Interviewer: The target is a bifunctional inhibitor/plant lipid transfer protein/seed storage helical domain-containing protein from Amborella trichopoda, possibly just one domain of it: MKIPYFSVLLSFVLLVSSGLPSANGACDISTLTPCGSAFYNSQPPTPTCCSRLLDQQSCYCQYLKDPRYSGIINSPNGKSILRACKVPIPRC

The starting binder is a nanobody, numbered sequentially along its chain: QVQLQESGGGLVQPGGSLRLSCAASGSDIILLIPGWYRQTPGNQRELVATILPGGSTNYADSLKGRFTISRENAENTVYLQMNSLKPEDTAIYYCKYEVLLAGSPPRDYWGQGTQVTVSS

Predicted starting complex, target first:
Amino acid sequence: MKIPYFSVLLSFVLLVSSGLPSANGACDISTLTPCGSAFYNSQPPTPTCCSRLLDQQSCYCQYLKDPRYSGIINSPNGKSILRACKVPIPRC
Amino acid sequence: QVQLQESGGGLVQPGGSLRLSCAASGSDIILLIPGWYRQTPGNQRELVATILPGGSTNYADSLKGRFTISRENAENTVYLQMNSLKPEDTAIYYCKYEVLLAGSPPRDYWGQGTQVTVSS
Repeated sequence: MKIPYFSVLLSFVLLVSSGLPSANGACDISTLTPCGSAFYNSQPPTPTCCSRLLDQQSCYCQYLKDPRYSGIINSPNGKSILRACKVPIPRC
Repeated sequence: QVQLQESGGGLVQPGGSLRLSCAASGSDIILLIPGWYRQTPGNQRELVATILPGGSTNYADSLKGRFTISRENAENTVYLQMNSLKPEDTAIYYCKYEVLLAGSPPRDYWGQGTQVTVSS
């Protein structure tokens, strides 16, 4: 048998491993609390705020479907902050 | 922490109008669902109105058509427009915000209350 199962298994394992991003599987809108002054007082977003917005960008469509959170992201200030932090405005 | 500042209460004649406002402030917070509640002596606080961030409103059935809740997102302010006031509307009015703090479940924060008195 000349087909090495280890080469095929290693390729499959590497493909699966390369598709796993670190530590971004859970959505937690409370991580955005450093953005409060930008959300509500039209202050420029801090570097911490921008970092948290970028880390959570895969969660925005989930947030937009939640009646408790949707007005935070979809507000004029929320959209302005996403632009200032260079985070794409989500299309859901 | 979170500070809620109510204003706009006072004495008014039956049939009159008042506009209550509640401004929220605090560091590192996310403001969720605001609402207005009222309390007469010897009774529990009762719901008056809430408003979702998307603008959907909920009112106590007994107040239909007379009270309007609205919000100003850029100023962290929620309003209660109270029209056609009756003596039975006499109460202390409290604003409430559901608030997120980092690393905590959402919590309710209450203002100090503002007195509304409708003289008969």

Where do they meet?

Designer: Mostly on the target's helices, at L32, T33, Y40, Y69 and G71, and at its loop residue R68. The nanobody reaches them with all three CDR loops and a little framework. Nothing here is measured in a lab: the structures and the verdict on each swap come from a computer prediction.

Interviewer: The first step pairs L31V in CDR1 with G54Y in CDR2. What do the old residues touch?

Designer: L31 rests against the target's Y40 and makes a backbone hydrogen bond to it, while G54 has no steady contact. The pair scores above the start and becomes the running best. V31 keeps the bond but gives up the packing. Y54 hydrogen-bonds to the backbone of the target's F39 and lies against Y40, I72 and S75. Its ring plausibly fills unused space, though neither swap is tested alone.

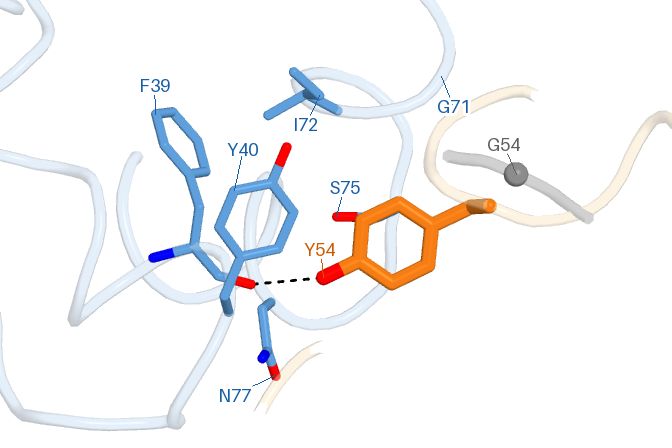
G54Y beside target F39, Y40, I72 and S75, with the old binder laid onto the new pose, the old side chain gray, the new one orange and target residues blue. Here and below, any dashes link polar atoms that lie close in one sampled model; the description keeps to bonds found in a majority of the models.

Interviewer: What about L32E in CDR1 with L100Q in CDR3?

Designer: The binder's L32 leans on the target's R68 and Y69, and L100 on the target's I29. The result is a large predicted loss, with no reliable placement of the binder. Both swaps put polar groups on greasy contacts, so either could be responsible.

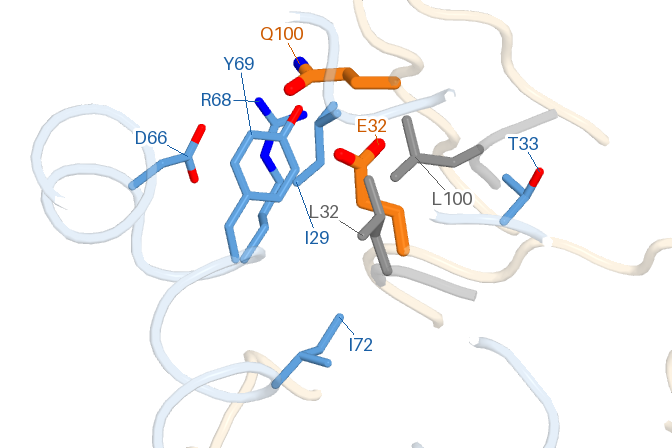
L32E and L100Q laid onto the earlier pose, near target I29, R68 and Y69.

Interviewer: And V31A?

Designer: V31 holds that backbone bond to the target's Y40. With alanine, predicted binding is much weaker. The bond survives, so the contacts don't explain it. Perhaps a larger side chain, such as valine or leucine, helps shape CDR1.

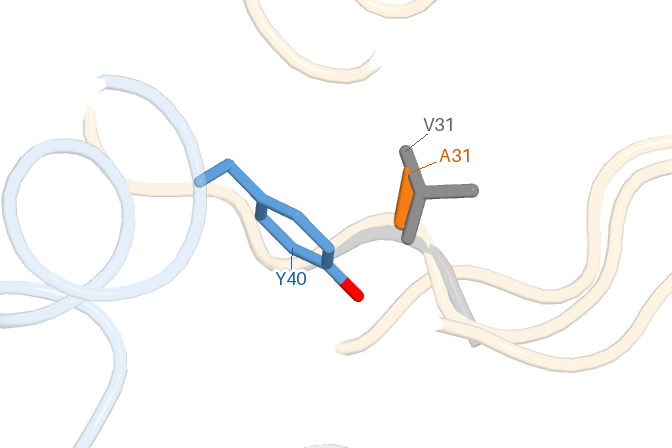
V31A beside target Y40.

Interviewer: What does L100S do?

Designer: It replaces the leucine resting on the target's I29, and scores far below the running best. The binder's position becomes uncertain. Serine is short and polar, and probably cannot cover that hydrophobic spot.

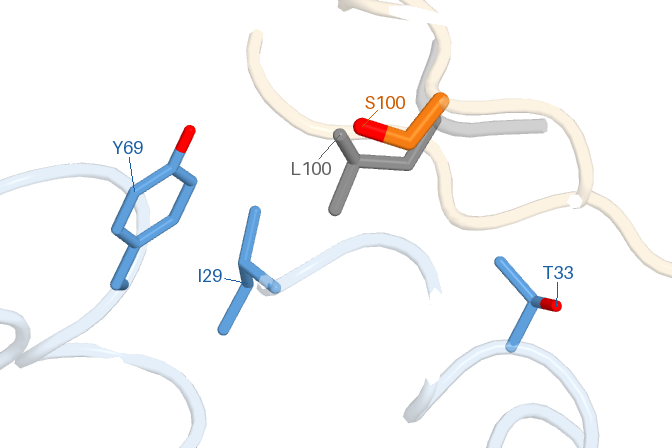
L100S laid onto the earlier pose, near target I29, T33 and Y69.

Interviewer: Suppose L32E comes alone.

Designer: Again the leucine against the target's R68 and Y69 goes. The predicted loss is large, and no convincing pose emerges. A glutamate near an arginine may look attractive, but this position seems to need nonpolar contact with the tyrosine ring and the arginine's carbon chain.

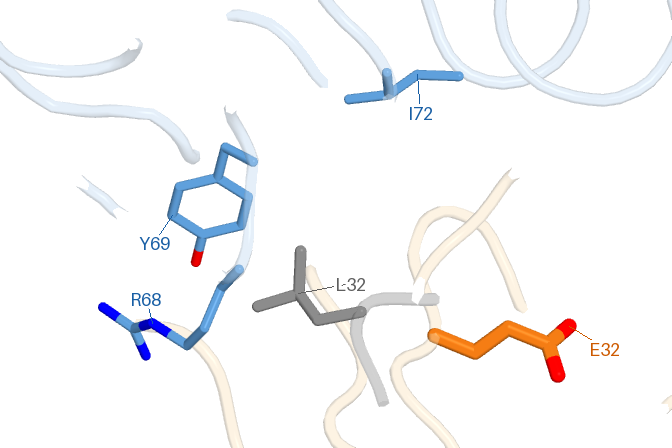
L32E beside target R68, Y69 and I72.

Interviewer: Next door in CDR1, how does I33F fare?

Designer: I33 also sits against the target's R68. Predicted binding is far weaker with phenylalanine, and the binder has no dependable pose. Both residues are hydrophobic, so the likely trouble is shape: a broad ring replaces a compact branch.

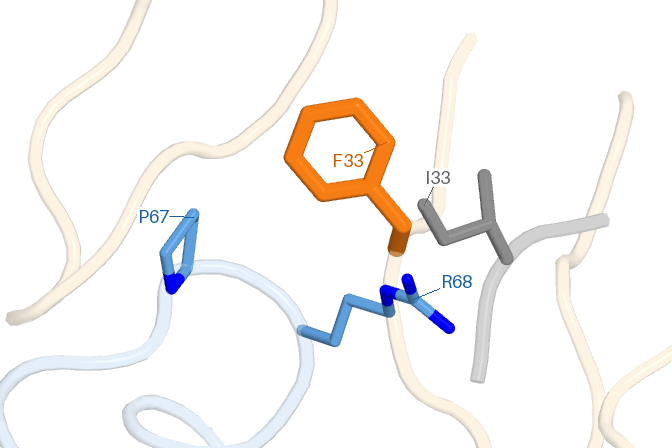
I33F beside target P67 and R68.

Interviewer: Back in CDR3, what about L101G?

Designer: L101 only grazes the target's S30 and T33. Glycine scores below the running best. It grazes the same residues, while the binder's L100 picks up the target's S30 and its I30 loses the target's L32. Glycine may make the loop too flexible.

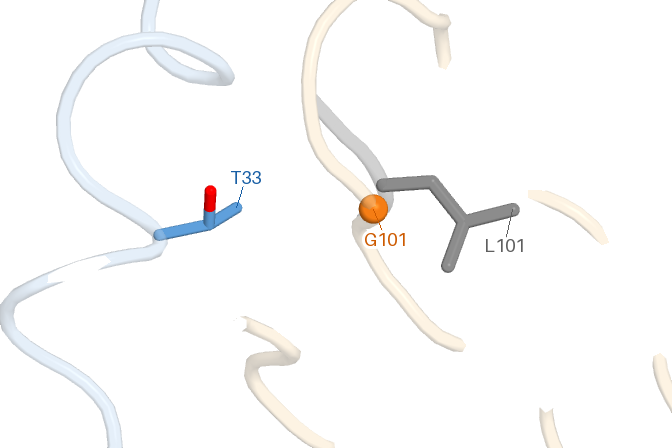
L101G beside target T33.

Interviewer: Take I30N in CDR1 together with Y54L.

Designer: I30 lies across the target's L32, T33, F39 and Y40. Y54 bonds to the F39 backbone and touches Y40, I72 and S75. Changing both brings a large predicted loss and leaves the docking unresolved. Asparagine is polar for such a patch, and leucine lacks tyrosine's ring and hydroxyl, but their effects cannot be separated.

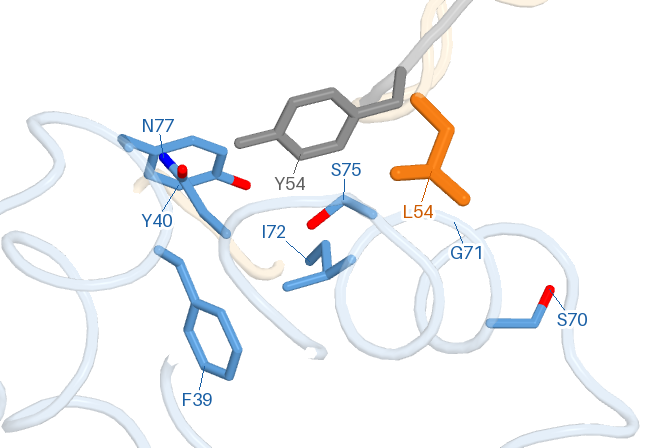
Y54L laid onto the earlier pose, near target F39, Y40, I72 and S75.

Interviewer: What happens with L100M?

Designer: This changes the leucine on the target's I29, and predicted binding is weaker. Methionine still touches I29 and adds S30, but the binder's I30 loses the target's L32 and F39, and its P53 loses R68. Staying hydrophobic seems gentler than serine, yet leucine's branched shape apparently seats the binder better.

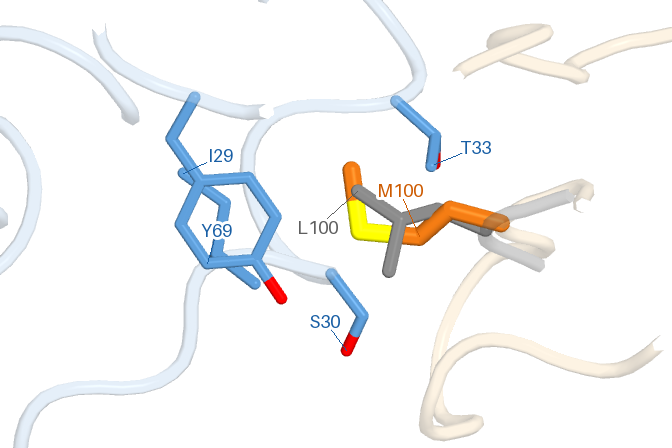
L100M beside target I29, S30, T33 and Y69.

Interviewer: And I33D?

Designer: The isoleucine against the target's R68 becomes an acid. That scores far below the running best, with no trustworthy pose. As at binder position 32, an opposite charge seems a poor substitute for packing against this arginine.

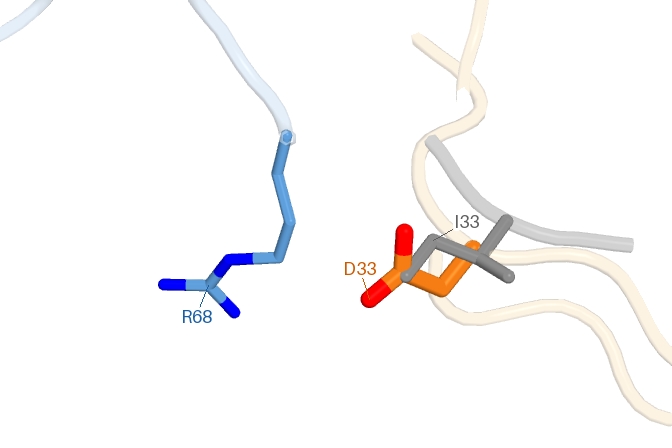
I33D beside target R68.

Interviewer: How about L101R?

Designer: The leucine, as before, just brushes the target's S30 and T33. Arginine gives a predicted gain and joins the running best. Its own contact is equally faint, so the cause is unclear. Elsewhere, the binder's I30 trades the target's L32 and F39 for G36, Y54 reaches G71, and framework A74 meets N41. A long, water-friendly side chain may suit this edge position and let the binder settle differently.

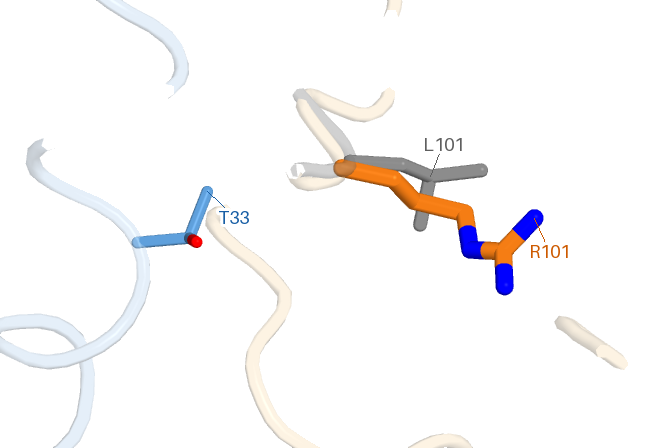
L101R beside target T33.

Interviewer: What of E98D with A102L, both in CDR3?

Designer: E98 forms a salt bridge with the target's R68, and A102 skims S30 and T33. Predicted binding is much weaker for the pair. D98 keeps the bridge, and L102 adds only glancing contact with the target's T31 and R52. The binder's I30 trades G36 for F39, Y54 loses Y40, and A74 loses N41. The shorter acid or the bulkier leucine could be shifting the binder.

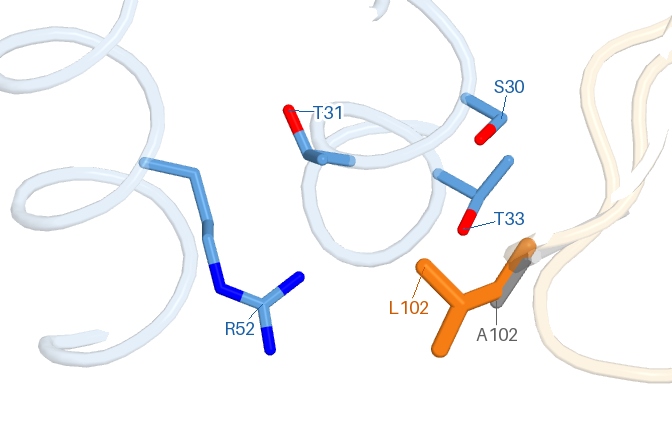
A102L beside target S30, T31, T33 and R52.

Interviewer: Consider I30F with P53D in CDR2.

Designer: I30 now touches the target's T33, G36 and Y40, and P53 touches R68 and I72. This step is a large predicted loss, without a settled pose. The ring may crowd the helix, or aspartate may forfeit proline's rigidity and nonpolar contact, or both.

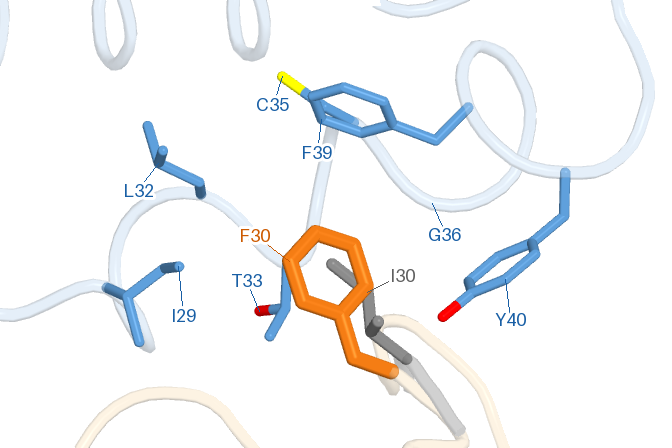
I30F beside target T33, G36, F39 and Y40.

Interviewer: What does P34M do in CDR1?

Designer: The binder's P34 has no lasting contact with the target. Methionine scores above the running best and is carried forward. It makes no steady contact either, so any explanation is indirect. Removing proline may relax the backbone just after binder residues 30 to 33, or methionine may pack better within the nanobody.

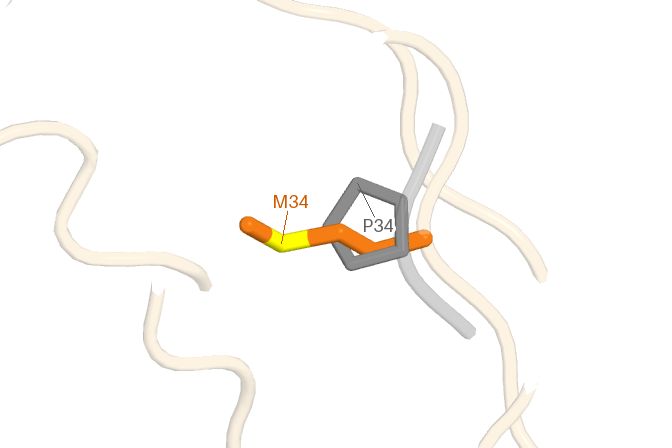
P34M, with no target residue close enough to be drawn.

Interviewer: And D28T with I33Y, also in CDR1?

Designer: D28 scarcely reaches the target's T33, while I33 rests on R68. Together the swaps make predicted binding weaker. T28 now sits against T33, but Y33 has no steady contact. Losing the R68 packing would fit the phenylalanine result, although threonine's share is unknown.

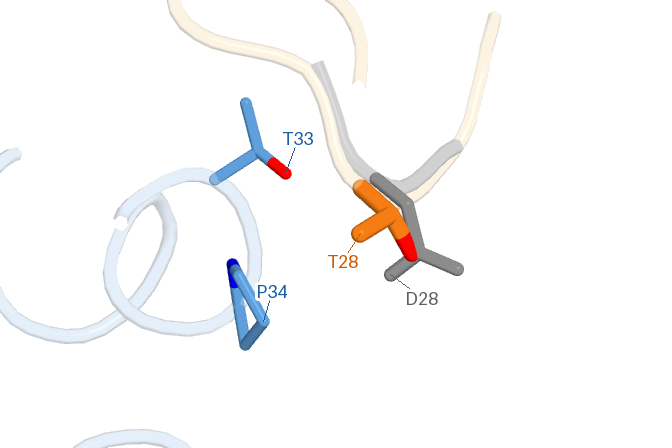
D28T beside target T33 and P34.

Interviewer: What about the binder's I29L, in the same loop?

Designer: Its I29 makes only passing contact with the target's G36. Leucine scores about level with the running best and is not kept. It brushes T33 and G36, so this looks like an exchange of similar side chains at the margin.

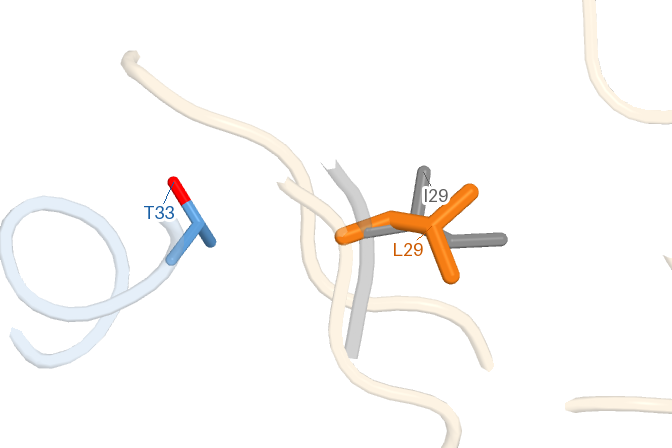
I29L beside target T33.

Interviewer: Which design comes out best overall?

Designer: The one carrying L31V, P34M, G54Y and L101R, which scores far above the start and has a confidently predicted interface: QVQLQESGGGLVQPGGSLRLSCAASGSDIIVLIMGWYRQTPGNQRELVATILPYGSTNYADSLKGRFTISRENAENTVYLQMNSLKPEDTAIYYCKYEVLRAGSPPRDYWGQGTQVTVSS

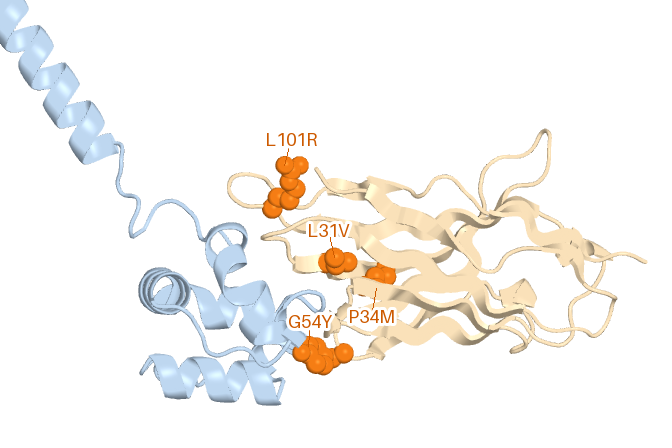
The whole final complex, with the target pale blue, the binder pale orange and the side chains that differ from the start as orange spheres.

Interviewer: So what does this target want from a binder?

Designer: The predictions favor nonpolar packing held in place by a few polar bonds. Around the target's Y40, they favor the binder's I30, V31 with its backbone bond, and Y54, which also bonds to the F39 backbone and covers G71, I72 and S75. The target's R68 is surrounded by the binder's L32, I33, L52 and P53, with E98 supplying the salt bridge. Leucine at binder position 100 covers the target's I29, S30 and T33, while G103 makes a backbone bond to S30. Arginine at 101 and methionine at 34 are favored despite little or no direct contact.

The predictions argue against acids at binder positions 32 and 33, a ring at 33, alanine at 31, serine or methionine at 100, and glycine at 101. Swaps at 30, 53, 54, 98 and 102 lose only in pairs, so caution there is less firmly grounded.